# An antibody Fv against a Solirubrobacterales cupin domain-containing protein

Target sequence: MTGFSTVNLLEIEDSTGDRAPGMEARFGRKHLNSRDLGVSLFRYAPNLRSPMAHSHREQEEAYVVVAGSGRVLLDDQVQDLHQWDVVRVAPEIVRAFEAGPNGLDIIAIGGPKPPEGDGVPGTAAWPDAQ

Starting Fv, with each chain numbered sequentially: VH: QVQLQQSGAELMKPGASVKISCKATGYDFELSLVAWVKQRPGHGLEWIGEINPYYGGANYNEKFKGKATFTADTSSNTAYMQLSSLTSEDSAVYYCARWDPLFWDFDYWGQGTTLTVSS VL: DIQMTQTTSSLSASLGDRVTISCRASQDVKKYVNWYQQKPDGTVKLLIYYASKLFSGVPSRFSGSGSGTDYSLTISNLEQEDIATYFCQQSLSRPYTFGGGTKLEIK

Every structure and effect described here came from a computer prediction, and none was measured in the lab.

## CDR-H3 and the light chain near target M52

The first mutant combined heavy W104→K in CDR-H3 with light Y49→W in the framework. Predicted affinity decreased sharply, and the starting design remained the reference. Heavy W104 had rested against target M52, H54, V120 and P121, while light Y49 only grazed target R19. The mutant could not be placed reliably, so its contacts were unknown. Putting a charge on that largely nonpolar patch was the likelier problem, though this pair could not prove it.

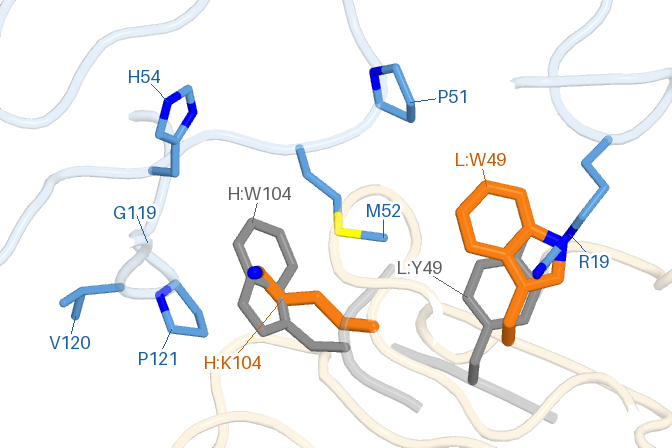
Heavy W104→K and light Y49→W near target R19, M52, H54, V120 and P121, with old side chains gray, new ones orange and target residues blue. Dashes in these pictures mark polar contacts in a single prediction; the description keeps to bonds found in a majority of the models.

Heavy L31→Y in CDR-H1, light Y50→G in CDR-L2 and light R94→Q in CDR-L3 came next. Computed binding went down. The new tyrosine reached target S15 and F27, and the glutamine removed a positive charge near target R57. Glycine, however, gave up nearly all of the old ring's contact with target M52, which may have outweighed both.

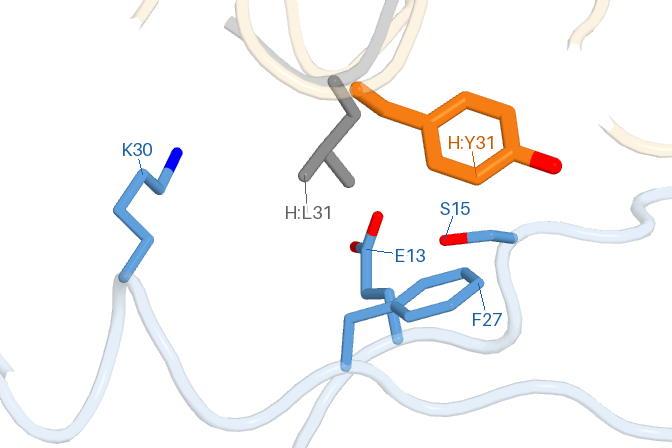
Heavy L31→Y with target E13, S15, F27 and K30.

## CDR-H2 and the neighboring loops

Heavy Y55→T, in CDR-H2, was predicted to boost binding and became the reference. The tyrosine had hydrogen-bonded to target R29 and leaned on K113 and P115. Threonine kept only the P115 contact but added a hydrogen bond to that residue's backbone. A short polar side chain apparently suited this loop better than a long aromatic one.

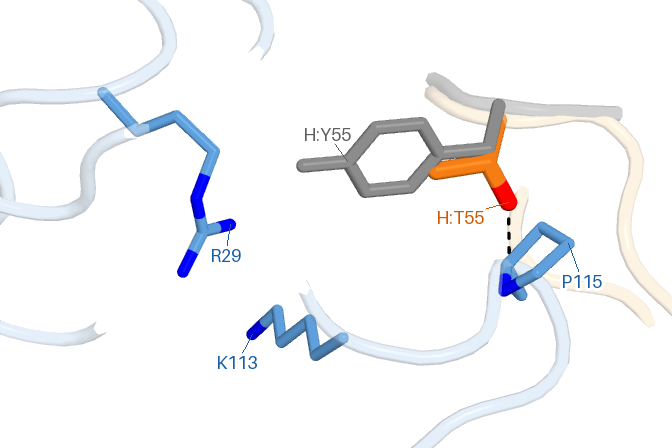
Heavy Y55→T with target R29, K113 and P115.

Pairing heavy N59→H in CDR-H2 with heavy F103→Y in CDR-H3 gave a large predicted loss. Asparagine had hydrogen-bonded to the backbone of target E116, which histidine hardly reached. The tyrosine gained a bond to the target R19 backbone and traded A20 for M52, while heavy L102 left target T16. Either mutation could have been responsible.

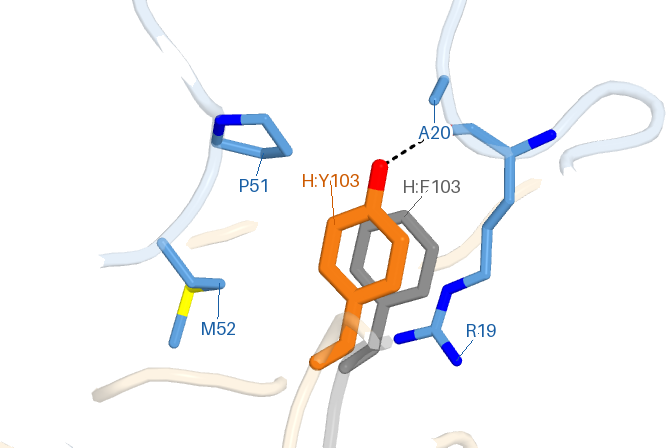
Heavy F103→Y with target R19, A20, P51 and M52.

Light Y50→F left predicted affinity essentially unchanged and was not kept. Both rings lay against target M52, suggesting that the ring mattered more than its hydroxyl.

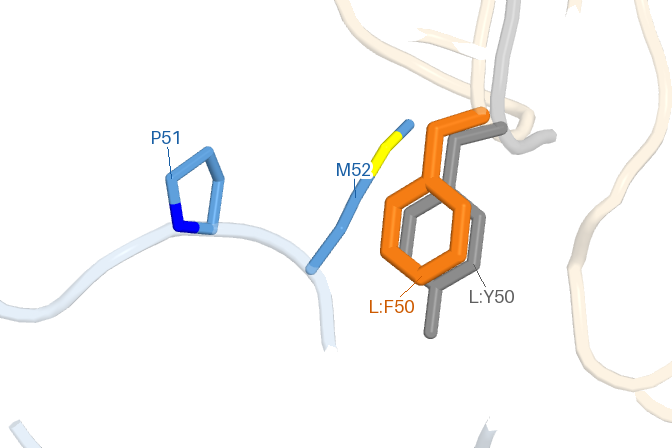
Light Y50→F with target P51 and M52.

With heavy A58→T in CDR-H2 and heavy P101→E in CDR-H3, the modelled interaction got stronger, and both were carried forward. Their own contacts did not explain it: heavy 58 still only brushed target E116, and heavy 101 had no consistent partner. Neighboring heavy L102 did gain contact with target F27, perhaps because replacing proline let the loop settle differently.

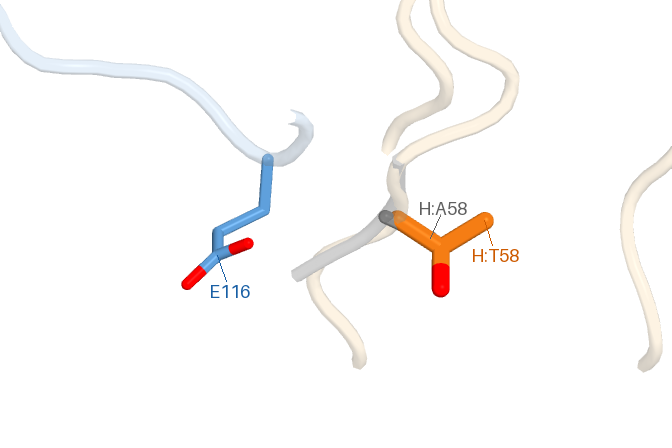
Heavy A58→T beside target E116.

## Charged and polar positions in both chains

Light S91→D, in CDR-L3, was predicted to diminish binding severely. Both residues made only glancing contact with target P121. Elsewhere, heavy E101 gained a salt bridge to target K113, but heavy L102 lost target F27 and light Y49 lost target R19. A poorly accommodated carboxylate may have displaced the surrounding loops.

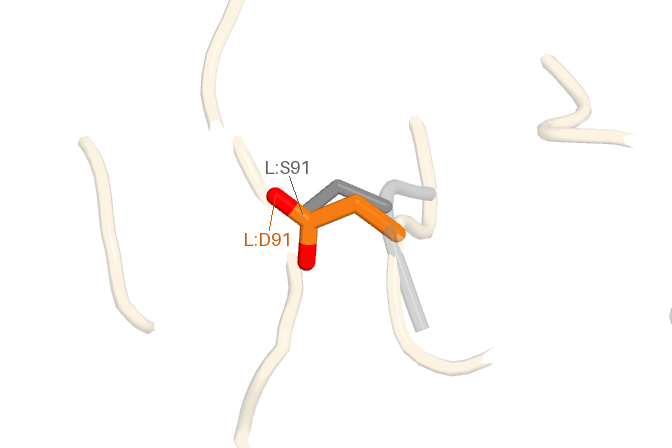
Light S91→D, with no target residue close enough to be drawn.

Predicted affinity decreased with heavy N59→D. Aspartate still lay against target E116 but lost the backbone hydrogen bond, and a new bond from heavy N52 to the target P115 backbone did not compensate. Aspartate lacks asparagine's amide donor and brings a negative charge beside a glutamate, so both effects probably contributed.

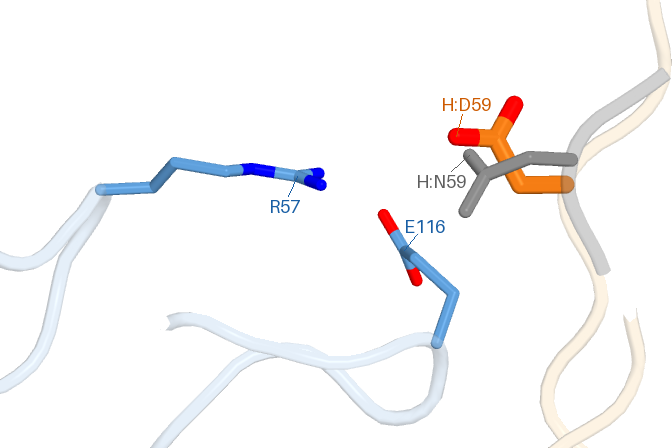
Heavy N59→D with target R57 and E116.

The next mutant carried heavy D28→E in CDR-H1, heavy G57→E in CDR-H2 and light K53→R in CDR-L2. Computed binding went down steeply. Heavy E28 kept the salt bridge to target K30 but approached the like-charged E13, and light R53 gained a bond to the target P51 backbone. Heavy E57 found no stable partner, while heavy T55 and N59 lost their bonds to target P115 and E116. Replacing glycine may have distorted CDR-H2, although it was not tested alone.

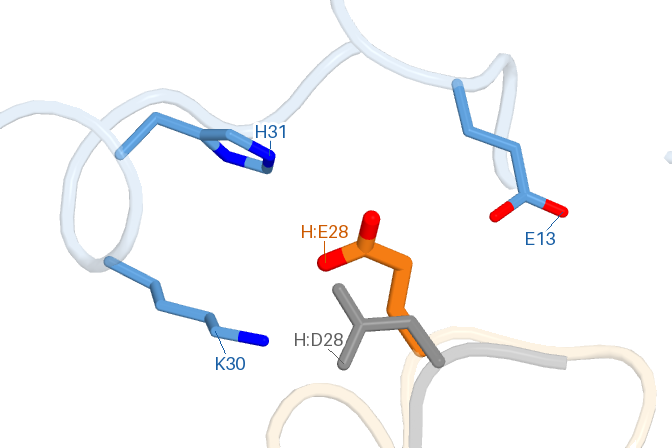
Heavy D28→E with target E13, K30 and H31.

Light S56→Q, in CDR-L2, made no appreciable difference to computed binding and was set aside. Serine had hydrogen-bonded to target D18, whereas glutamine merely skimmed D18 and R19, so that bond seemed dispensable.

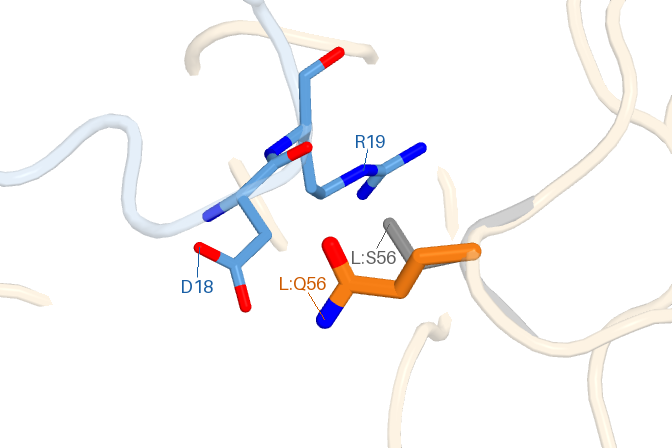
Light S56→Q with target D18 and R19.

## Around the target's 115–123 stretch

Heavy L33→F, in CDR-H1, produced a predicted gain and became the reference. Leucine had made no lasting target contact, but the larger ring reached target E116. Backbone hydrogen bonds also appeared, from heavy N52 to target P115 and from heavy E101 to target D118 and G119. Heavy D100 and light Y49 lost their contacts with target R19. The ring plausibly filled a gap and seated the heavy chain better along this stretch.

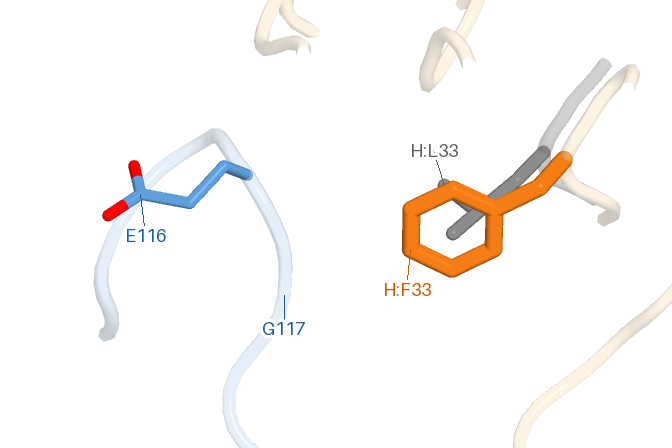
Heavy L33→F with target E116 and G117.

After light L92→N, in CDR-L3, predicted affinity held steady, and the reference stayed. Neither side chain did more than graze target P121, leaving little to gain or lose.

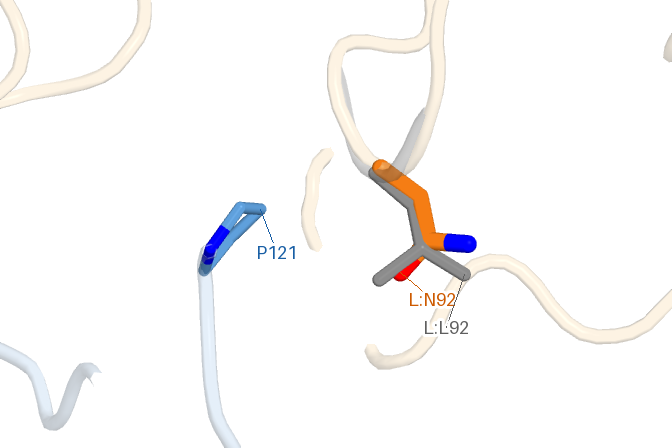
Light L92→N beside target P121.

Light Y49→W, this time alone, left the modelled interaction about as strong and was not retained. Tryptophan covered target M52 as tyrosine had. This pointed to heavy W104→K as the cause of the first mutant's predicted loss, although the reference had since changed.

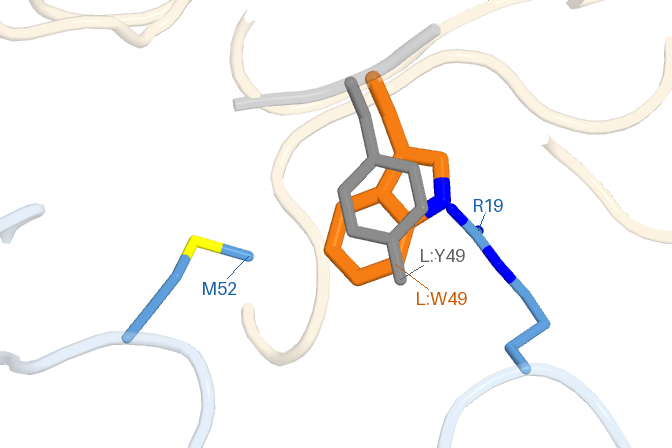
Light Y49→W with target R19 and M52.

Light K30→I in CDR-L1, light K53→L and light L92→N were then combined. Computed binding went up, and all three entered the reference. Light K30 had scarcely reached target T123, whereas isoleucine settled against target G122, where light Y32 gave up some packing. Light L53 kept the lysine's contact with target P51, and light N92 remained peripheral. Since light L92→N alone had been neutral, the benefit probably involved one or both lysine replacements, which put nonpolar side chains against uncharged surface.

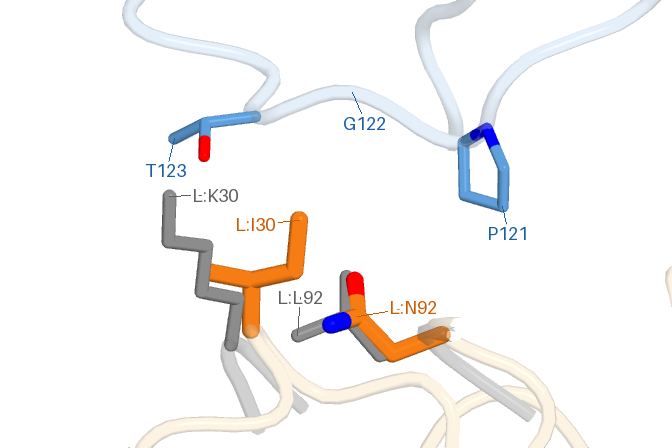
Light K30→I and L92→N with target P121, G122 and T123.

## Near target R19 and R57

Heavy L31→Q, light Y49→L and light F55→I in CDR-L2 together had no clear effect on predicted affinity, and none was kept. The glutamine picked up target F27. Light L49 lost target M52 and the bond to the R19 backbone but lay against R19, as light I55 did in place of phenylalanine. Heavy D100 regained its salt bridge to target R19, while heavy R98 came close to that like charge. These shifts may have cancelled out.

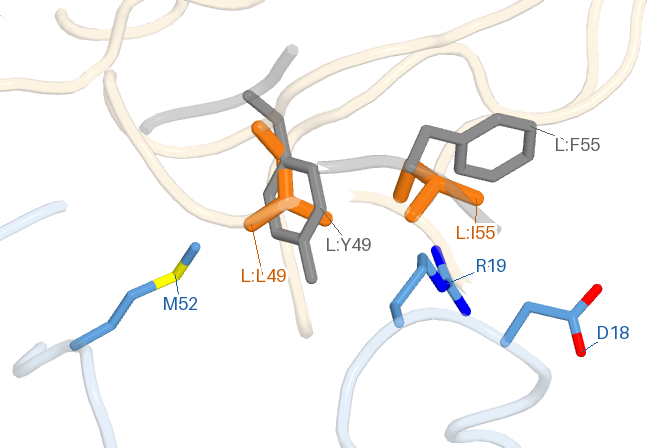
Light Y49→L and F55→I with target D18, R19 and M52.

Heavy G57→N with light R94→E made the modelled interaction weaker, so the reference stood. The glutamate turned a repulsion with target R57 into a salt bridge, and the asparagine made fuller contact with target P115 and E116. However, heavy N59 lost E116 altogether, and heavy E101 lost its bond to target D118. As with heavy G57→E, a side chain here may have disturbed CDR-H2, though the mutations were not separated.

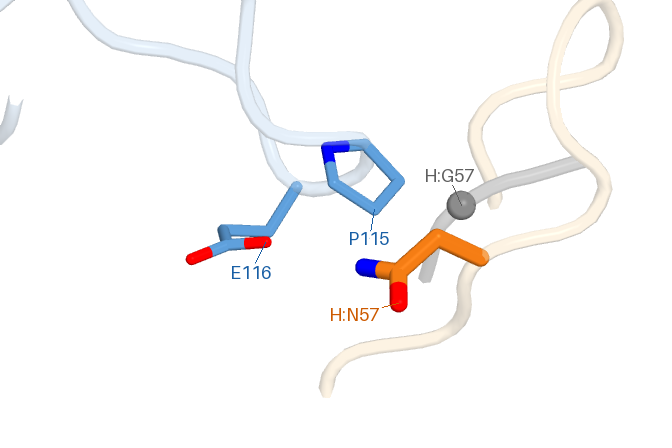
Heavy G57→N with target P115 and E116.

## What the predictions favor

The best design carried heavy L33→F, Y55→T, A58→T and P101→E with light K30→I, K53→L and L92→N. It had a confidently modelled interface and a large predicted gain over the start.

Final Fv: VH: QVQLQQSGAELMKPGASVKISCKATGYDFELSFVAWVKQRPGHGLEWIGEINPYTGGTNYNEKFKGKATFTADTSSNTAYMQLSSLTSEDSAVYYCARWDELFWDFDYWGQGTTLTVSS VL: DIQMTQTTSSLSASLGDRVTISCRASQDVIKYVNWYQQKPDGTVKLLIYYASLLFSGVPSRFSGSGSGTDYSLTISNLEQEDIATYFCQQSNSRPYTFGGGTKLEIK

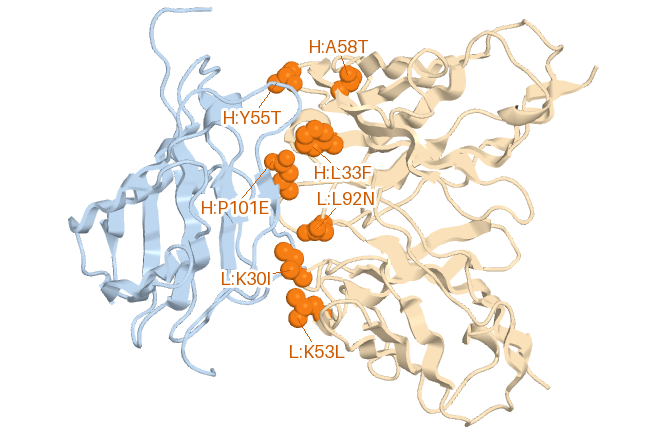
The final complex, with the target pale blue, the binder pale orange and side chains that differ from the start as orange spheres.

The predictions favor a binder that follows the backbone of target residues 115–119. That calls for a short hydroxyl side chain at heavy 55, a neutral amide at heavy 59 and an aromatic ring at heavy 33, with heavy N52 and E101 adding hydrogen bonds. Nonpolar contacts carry the neighboring surface: heavy W104 on target V120 and P121, rings at light 32 and 50 on target M52, and aliphatic residues at light 30 and 53 beside target G122 and P51. Acidic residues meet the target's positive charges, with heavy D28 and E30 at K30 and heavy D105 and D107 at R19.

The models argue against aspartate at light 91 or heavy 59. Less certainly, they disfavor lysine at heavy 104, glycine at light 50 and replacing heavy G57. Light 49, 56 and 92 tolerated the substitutions tried alone. Every mutant that lost the hydrogen bond from heavy N59 to target E116 had lower predicted affinity, even when it gained a salt bridge elsewhere.